# Fitting a nanobody to a loop-rich site on a peptidase M23-like protein

A site built mostly from loops poses a mixed chemical problem. Its exposed backbone groups and charged side chains give up water when a binder covers them, so they need polar partners, while its aromatic rings offer surface for nonpolar packing. Here a nanobody (VHH) is edited against such a site on a peptidase M23-like protein from Archangiaceae, whose sequence may represent a single domain. All structures and binding effects described here are computed rather than measured.

Target sequence: MKTAWRFNAALLVSVTTLLGGSGARADGTNPYHLEANVVSPFDYTGVVTSPAPYHHVVFGGDTSFDVAIQGMSTGGQKVWFDVRPISPATDIRGVILSGGANARVPACANGNPASGGYVVQVEVQAYHLGTWTPIGWVKYAHVDNINVNNGAVIPKAFSFATASWNYDGSCSTAPHVHMEPYNYRHYACYTNRSPFAYYDTLARVGGGRLGLQQCP

Starting nanobody: QVQLVESGGGSVQPGESLRLSCQASGRLSDLNSVAWYRQAPGKQRELVARIGDDGRTYYGDSAWGRFTISRDNTRNTVYLQMTSLNVEDTAVYYCNGIKPDVVRPSGGEAYWGRGTQVTVSS

The two are predicted to dock like this:
């Protein structure tokens, strides 16, 4: 289901050029407080291997957590941008802000992708009343085989990479995906749901939330 | 503390085979994976092959189809069987092991061997 649906959703992908800095978004650019559910990046049942807020505290201000596939290696498995609208938004799309195939960004500070693969930052845009509104982003780290360029516009369910087999213990110790959702206003909320199915919410972006908190 | 000791490196001619060994001082089952990395002069270190504690294997592009990683739990050793060697395989080969942190599952300790030289020359 997830794979077939996601392939169908990818049939019409347009490139939209976004001008300005790295997603220069401020409070007030989301006047309807649009939200979206960030769900599983996997086709299979997943687990949270490093939960928020502990993981968030370590990174000092952004919600972040690590996820892996339950019962099998995560390495080589598809990684999905899978973000779903919450009413009144009726659709979601992603825009690749950084780390696309044309300008890959190593995930580890040592700059070597053999230590932990790459990281991709995808802006979340919500559709409401004829307008696409940027409401946050999700970073997906420890990925390889990135199939989108910076500036690409992707649909709400799109496989853009695979989970990396590259980990040497310096910044990644096992096959997993590090996720950093951000809602532009403040911190994204988190669920720590574990195990989780492909449709379970892991975080929400957008809205008017303040501070670190579990999703209501 | 785990120590990893590589052996089996040496000089060979193109087309020949070589088997590398990585012996762990502790139980191999304490490591969630063991990998072979290599570093040629002037290049970044790259992943050659990995074997997990579940027996699943992965091969980097440079090794695919030519190399086989395996482990022998009775000898506490991981092997890299290399065939059809060519001059581009000349490098220091390193064994890497990761011991998961039982307190912080996302953490872990990395152990590296000192490396074994493989030289392929005509």
């Amino acid at each position: 289901m997830k794979t077939a649906w996601r392939f169908n959703a990818a049939l019409l992908v347009s490139v939209t050029t976004l001008l300005g800095g790295s997603g220069a978004r401020a409070d007030g650019t989301n006047p309807y407080h649009l939200e979206a559910n960030v769900v599983s990046p996997f086709d299979y049942t997943g687990v949270v291997t490093s939960p928020a807020p502990y993981h968030h505290v370590v990174f000092g201000g952004d919600t972040s957590f690590d996820v892996a596939i339950q019962g099998m290696s995560t390495g080589g498995q598809k990684v999905w941008f899978d973000v779903r609208p919450i009413s009144p938004a009726t659709d979601i799309r992603g825009v690749i802000l950084s780390g696309g195939a044309n300008a890959r960004v190593p995930a580890c500070a040592n700059g070597n992708p053999a230590s932990g693969g790459y990281v991709v930052q995808v802006e979340v845009q919500a559709y409401h009343l004829g307008t696409w509104t940027p409401i946050g982003w999700v970073k997906y780290a420890h990925v390889d085989n990135i199939n989108v360029n910076n500036g690409a516009v992707i649909p709400k369910a799109f496989s853009f990479a695979t989970a990396s087999w590259n980990y040497d213990g310096s910044c990644s110790t096992a096959p997993h995906v590090h996720m950093e959702p951000y809602n532009y206003r403040h911190y994204a909320c988190y669920t720590n749901r574990s195990p989780f199915a492909y449709y379970d919410t892991l975080a929400r972006v957008g809205g008017g939330r303040l501070g670190l908190q579990q999703c209501p | 503390q785990v120590q990893l000791v590589e052996s089996g490196g040496g000089s060979v001619q193109p087309g020949e085979s070589l088997r590398l060994s990585c012996q762990a001082s502790g139980r191999l089952s304490d490591l969630n994976s063991v990998a072979w990395y290599r570093q040629a002069p002037g290049k970044q270190r790259e992943l050659v092959a990995r074997i997990g504690d579940d027996g699943r294997t992965y091969y980097g592009d440079s090794a695919w189809g030519r190399f086989t990683i395996s482990r022998d739990n009775t000898r506490n050793t991981v092997y890299l069987q290399m065939t059809s060697l060519n001059v581009e395989d000349t490098a220091v080969y390193y064994c890497n092991g990761i011991k998961p942190d039982v307190v912080r599952p996302s953490g872990g300790e990395a152990y590296w061997g000192r490396g074994t030289q493989v030289t392929v020359s005509s």

Residues are numbered sequentially along each chain, without an antibody numbering scheme.

In the starting model, the binder gathers around the target loop running from Trp165 to Thr173. Binder Arg50 and Tyr58, in CDR2, meet its aromatic residues, while CDR3 contacts Tyr167, Asp168, Gly169 and Thr173. The framework also takes part: binder Tyr37 hydrogen-bonds to the backbone of target Ala114 and Tyr167, and binder Arg45 forms a salt bridge with target Asp168.

Every substitution is made in the binder, and each variant is compared with the running best, initially the starting nanobody.

## Ser33→Asn/Tyr58→His/Gly107→Ala

Ser33→Asn/Tyr58→His/Gly107→Ala is likely, relative to the running best, to be highly detrimental to binding. Before the change, Ser33 in CDR1 grazes target Tyr167, Tyr58 packs against target Trp165, and Gly107 in CDR3 brushes target Thr173. The variant cannot be placed reliably on the target. Histidine offers a smaller, more polar ring and asparagine needs more room than serine, but these effects cannot be separated here.

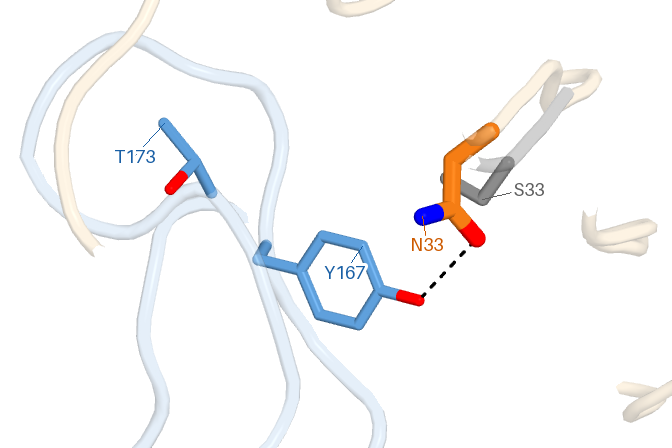
Ser33→Asn near target Tyr167 and Thr173, with the old side chain gray, the new one orange and target residues blue. The close-ups each come from a single predicted structure, whose polar contacts are dashed; the discussion ignores those that don't recur across predictions.

## Arg50→Ile/Ile98→Leu/Ser106→Gly

This variant gives a large predicted loss of affinity. Arg50 normally lies against target Tyr167 and hydrogen-bonds to the backbone of Trp165 and Tyr167, bonds an isoleucine side chain cannot make. In CDR3, Ile98 fits against target Tyr167, Asp168 and Thr173, and the backbone of Ser106 bonds to Thr173. Leucine changes the branching and glycine may loosen the loop. With no dependable model of the complex, any of the three could contribute.

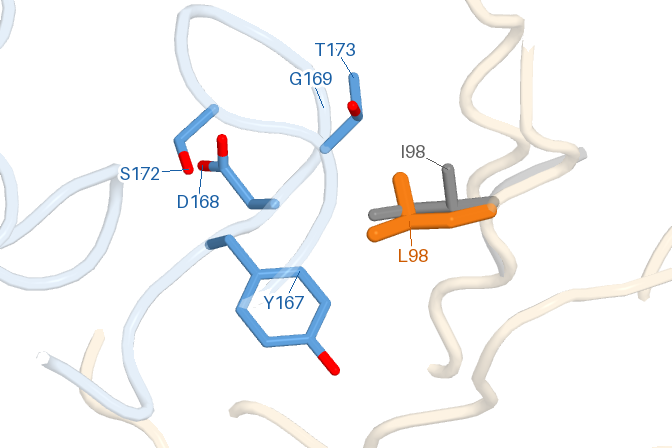
Ile98→Leu, with the variant overlaid on the earlier pose, beside target Tyr167, Asp168 and Thr173.

## Gly107→Gln

If the binder is edited by Gly107→Gln, it is predicted to bind about as strongly. Glutamine, like glycine, makes only glancing contact with target Thr173. This CDR3 position apparently has room for a long polar side chain but offers it no firm partner.

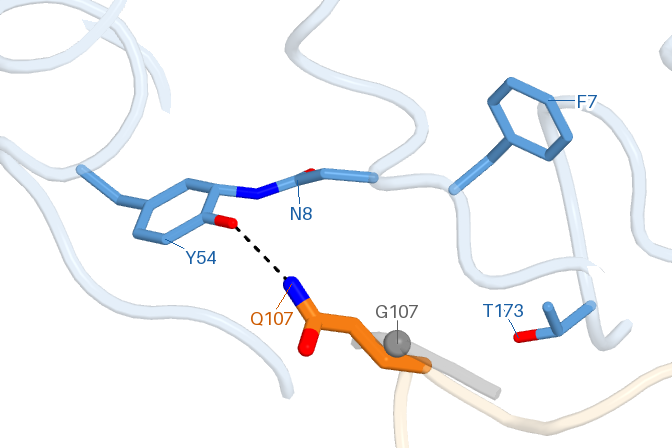
Gly107→Gln near target Tyr54 and Thr173.

## Arg50→Lys

Arg50→Lys is likely to be highly detrimental to binding, and no convincing bound arrangement emerges. Lysine keeps the positive charge, so charge alone seems insufficient. Arginine's flat guanidinium group can donate hydrogen bonds in several directions and lie against a ring. Lysine's compact ammonium group is probably a poor substitute for bridging the backbone of target Trp165 and Tyr167.

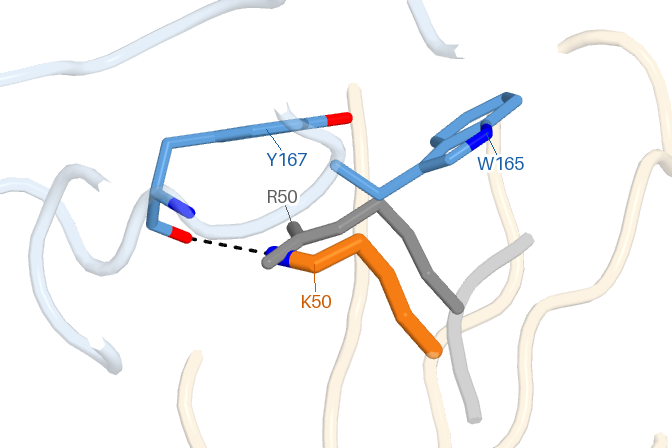
Arg50→Lys beside target Trp165 and Tyr167.

## Arg50→Leu/Arg104→Lys/Gly108→Ala

Predicted affinity falls steeply for this variant, and its placement is uncertain. The two CDR3 residues start out peripheral, Arg104 skimming target Tyr54 and Gly108 skimming Thr173. Leucine at position 50 cannot replace arginine's hydrogen bonds to the target backbone. Given the lysine result, that is the likeliest cause, although the other substitutions are not cleared.

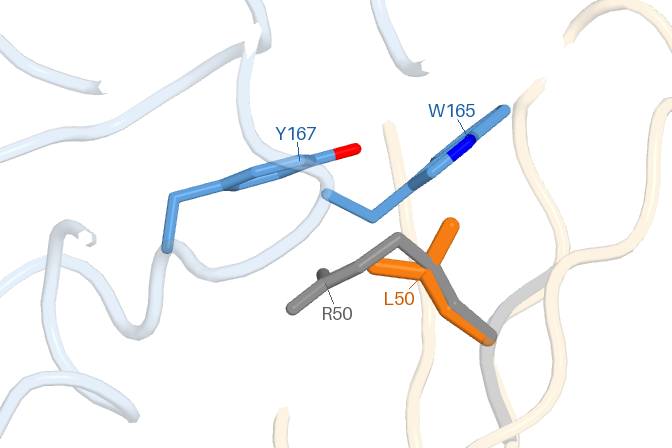
Arg50→Leu, with the variant overlaid on the earlier pose, beside target Trp165 and Tyr167.

## Arg56→Phe

With Arg56→Phe, the binder is expected to hold the target about as strongly. This CDR2 arginine only brushes target Ser73, whereas phenylalanine packs against target Trp165. Pairing aromatic rings is chemically reasonable, but the new contact brings no clear benefit here, and the substitution is not kept.

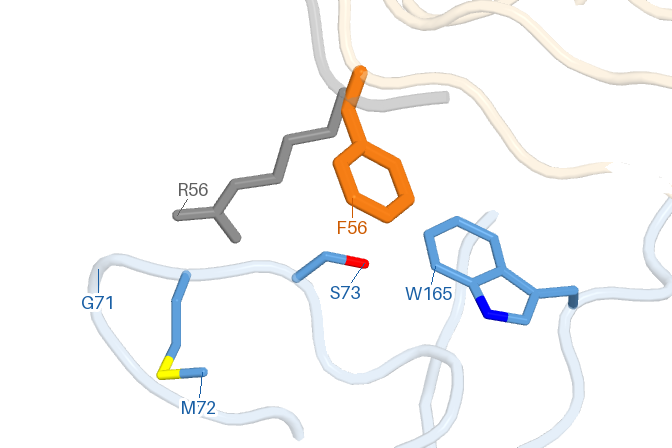
Arg56→Phe near target Ser73 and Trp165.

## Ser106→Leu

Ser106→Leu is likely, relative to the running best, to be neutral for binding. The backbone hydrogen bond to target Thr173 gives way to packing against target His176. Elsewhere, binder Arg45 loses its salt bridge with target Asp168. New nonpolar contact may roughly offset the polar losses, a reminder that one substitution can alter distant contacts.

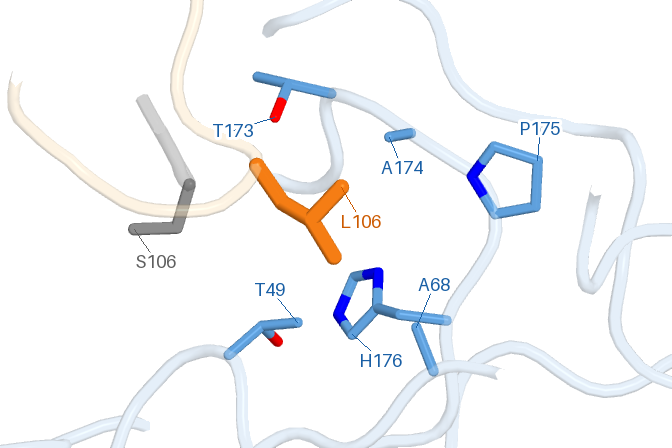
Ser106→Leu, with the old binder overlaid on the new pose, near target Thr49, Thr173 and His176.

## Arg50→Gln/Tyr58→Asp/Ala110→Phe

This variant shows a large predicted affinity loss and has no well-defined binding mode. Glutamine can donate hydrogen bonds but lacks arginine's reach toward the target backbone. Aspartate replaces the ring lying on target Trp165 with a small charged group. Phenylalanine adds bulk in CDR3 where Ala110 sits against target Gly169. Each is a plausible liability.

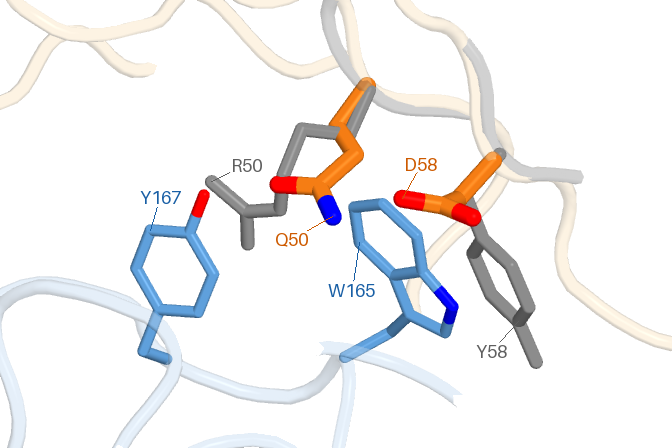
Arg50→Gln/Tyr58→Asp, with the variant overlaid on the earlier pose, beside target Trp165 and Tyr167.

## Ser33→Pro/Arg104→Ile/Gly108→Ser

Edited in this way, the binder is predicted to bind much less strongly. The original residues make only marginal contact, with target Tyr167, Tyr54 and Thr173 respectively, so lost contacts do not explain the result. The variant has no trustworthy pose to inspect. Introducing proline or removing glycine restricts the backbone, and a change in loop shape is one possibility.

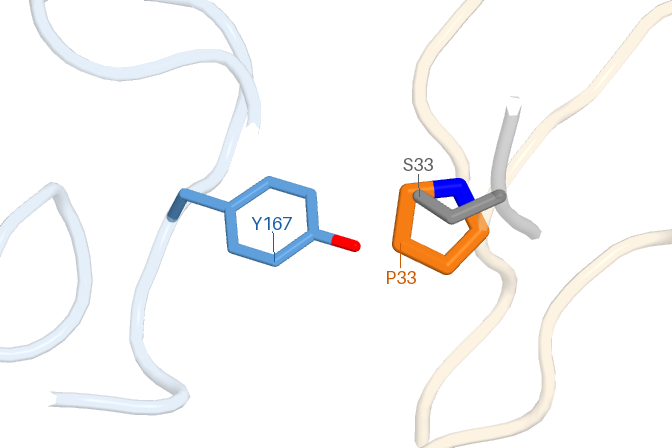
Ser33→Pro beside target Tyr167.

## Gly107→Ala

Gly107→Ala is likely to be neutral for binding. The added methyl group leaves the slight contact with target Thr173 much as it was. Because alanine is tolerated alone, the predicted loss in the first variant probably arose from Ser33→Asn, Tyr58→His or both.

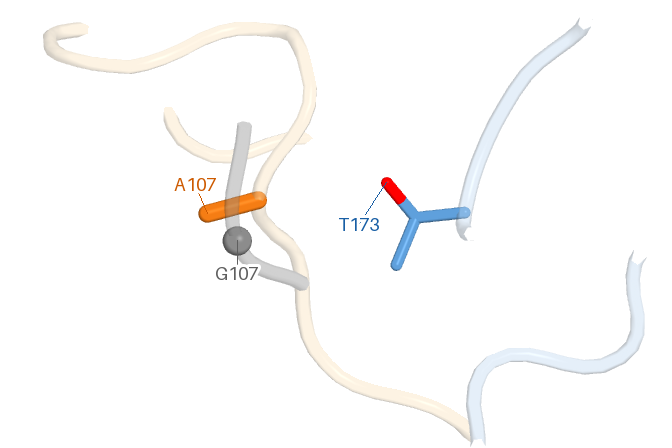
Gly107→Ala near target Thr173.

## Tyr58→Lys

The Tyr58→Lys variant gives a predicted loss of affinity, clear but less severe than the earlier losses. Tyrosine presents a broad, rigid surface to target Trp165. Lysine can in principle form a cation–π interaction with tryptophan, but no reliable complex is found to support one. The flexible chain probably covers the indole less well than a ring does.

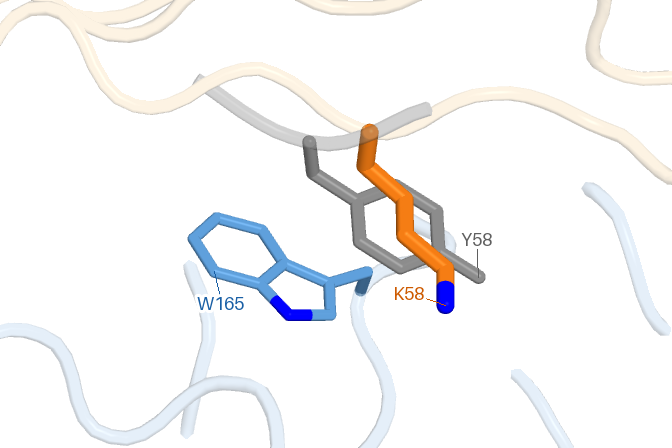
Tyr58→Lys beside target Trp165.

## Tyr58→Asn/Ile98→Ala/Ser106→Ala

With these three substitutions, the binder is expected to bind far less strongly, and its position on the target is unresolved. Asparagine removes the ring that meets target Trp165, and Ala98 lacks most of the side chain that fits against target Tyr167, Asp168 and Thr173. Ser106 bonds to Thr173 through its backbone, which alanine retains. Lost packing is therefore the more plausible explanation, though no substitution is isolated.

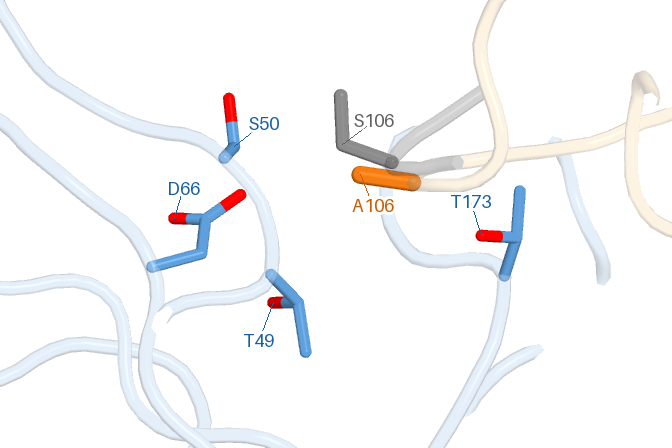
Ser106→Ala, with the variant overlaid on the earlier pose, near target Thr49, Asp66 and Thr173.

## Arg50→Lys/Arg56→His/Ala110→Ser

This combination is likely to be highly detrimental to binding and yields no credible pose. Arg50→Lys alone already causes a large predicted loss, presumably by disrupting the bonds to target Trp165 and Tyr167. The result thus says little about histidine near target Ser73 or serine against target Gly169, except that together they do not compensate.

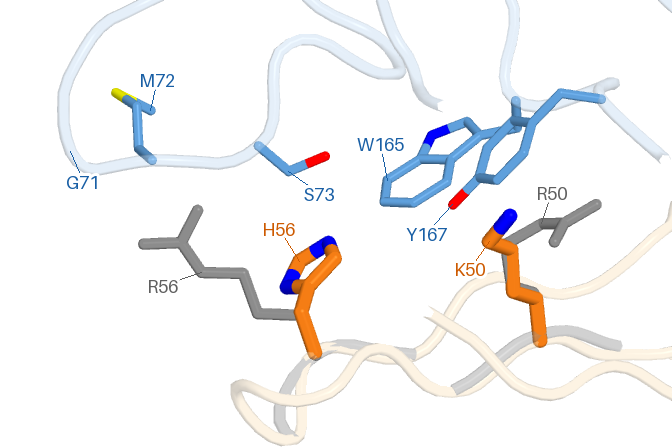
Arg50→Lys/Arg56→His, with the variant overlaid on the earlier pose, near target Ser73, Trp165 and Tyr167.

## Ser33→Arg

Ser33→Arg produces a large predicted drop in affinity, with no settled bound model. Serine only grazes target Tyr167, yet a light contact need not mean spare room. Arginine may crowd that ring or disturb neighboring binder residues. Poor steric fit would also be consistent with the asparagine and proline variants, although both carry other changes.

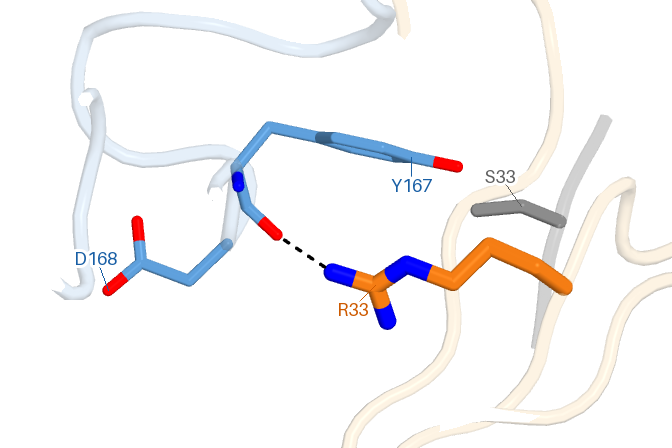
Ser33→Arg near target Tyr167 and Asp168.

## Arg50→Val/Tyr58→Trp/Asn96→Leu

If given these substitutions, the binder is predicted to bind much less strongly. Asn96, at the base of CDR3, rests against target Asp168 and hydrogen-bonds to its backbone. Leucine cannot make that bond, nor can valine make those of Arg50. Tryptophan keeps position 58 aromatic, but without a reliable pose its fit against target Trp165 cannot be judged.

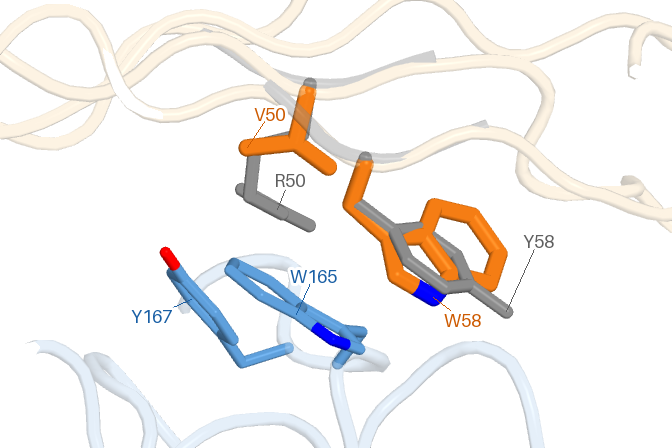
Arg50→Val/Tyr58→Trp, with the variant overlaid on the earlier pose, beside target Trp165 and Tyr167.

## Gly52→Ile/Ser106→Thr/Gly107→Gln

Gly52→Ile/Ser106→Thr/Gly107→Gln is likely, relative to the running best, to be beneficial for binding. Gly52 in CDR2 has no steady contact with the target, whereas isoleucine packs against Trp165. Thr106 keeps the backbone hydrogen bond to target Thr173 and adds packing against target Thr49. Gln107 only skims target Tyr54 and Thr173.

Since Gly107→Gln alone is predicted to be neutral, the gain probably comes from Ile52, Thr106 or both. Each adds nonpolar contact without giving up a polar one. This variant becomes the running best, and all three substitutions are carried forward.

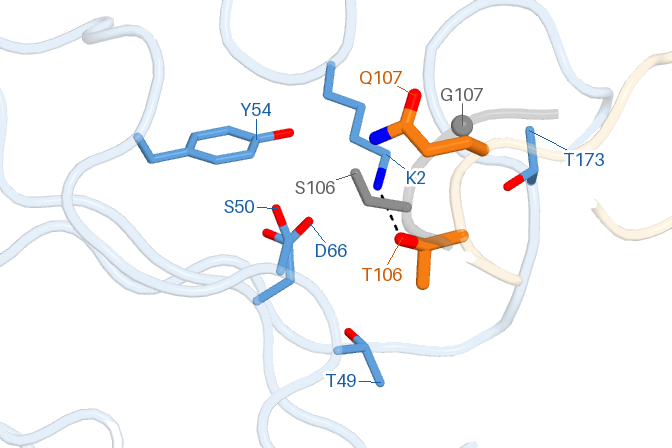
Ser106→Thr/Gly107→Gln near target Thr49, Tyr54 and Thr173.

## Ala110→His

The Ala110→His variant suffers a large predicted affinity loss and cannot be positioned with confidence. Alanine's methyl group lies against target Gly169, which has no side chain and so allows a close approach to the backbone. An imidazole ring probably does not fit there. Ala110 is retained.

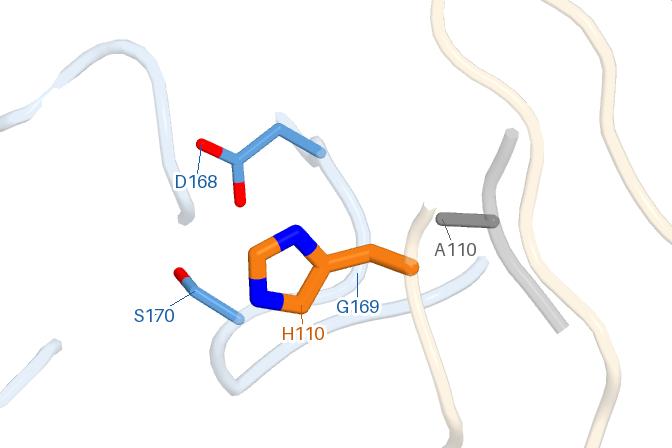
Ala110→His beside target Asp168, Gly169 and Ser170.

## Arg56→Phe

If the running best is edited by Arg56→Phe, it is predicted to bind more strongly. Arg56, which in this background packs against target Ser73, gives way to a ring lying on target Trp165. The same substitution made the same contact earlier without a predicted gain. One possible reason is that Ile52 now joins Phe56 and Tyr58 in a continuous nonpolar surface around the indole, although the CDR3 changes could also matter. The substitution is kept.

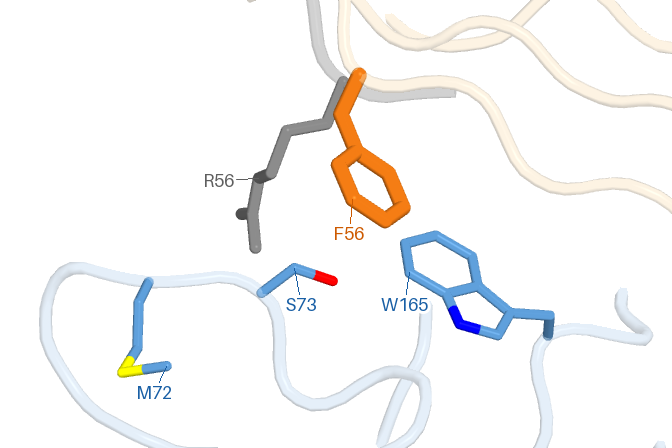
Arg56→Phe near target Met72, Ser73 and Trp165.

## The final design

The best design overall carries Gly52→Ile/Arg56→Phe/Ser106→Thr/Gly107→Gln. It is predicted to bind far better than the starting nanobody, although confidence in its modelled interface is only moderate.

Final nanobody: QVQLVESGGGSVQPGESLRLSCQASGRLSDLNSVAWYRQAPGKQRELVARIIDDGFTYYGDSAWGRFTISRDNTRNTVYLQMTSLNVEDTAVYYCNGIKPDVVRPTQGEAYWGRGTQVTVSS

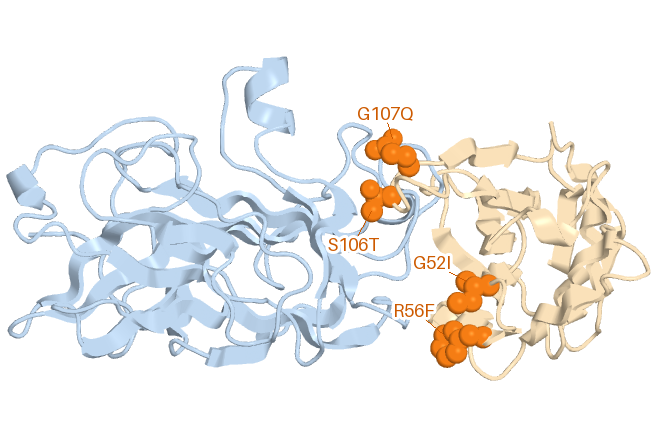
The whole final complex, with the target pale blue, the binder pale orange and the side chains that differ from the start as orange spheres.

## What this target wants from a binder

The predictions favor polar partners for the backbone of the target loop, together with nonpolar cover for its Trp165. Binder position 50 calls for arginine, which bonds to the backbone of target Trp165 and Tyr167. Every variant replacing it, even with lysine alone, is predicted to bind much more weakly. Around target Trp165, the favored set is aliphatic Ile52 with aromatic Phe56 and Tyr58.

Target Asp168 is held by a salt bridge from binder Arg45, a hydrogen bond to its backbone from Asn96, and packing from Tyr37, Ile98 and Trp112. Binder Tyr37, Gln44 and Arg45 also anchor the target stretch from Gly111 to Ala114. The framework residues were never varied, and Asn96 and Ile98 only in combinations, so the case for keeping them rests mainly on their modelled contacts.

At binder position 106, threonine suits the models by reaching target Thr49 while preserving the bond to Thr173, and position 107 accepts glycine, alanine or glutamine. The predictions disfavor bulky side chains in place of Ser33 and Ala110, which sit against target Tyr167 and Gly169, and the exchange of Tyr58 for lysine. They favor adding packing where there is room while leaving the existing hydrogen bonds intact.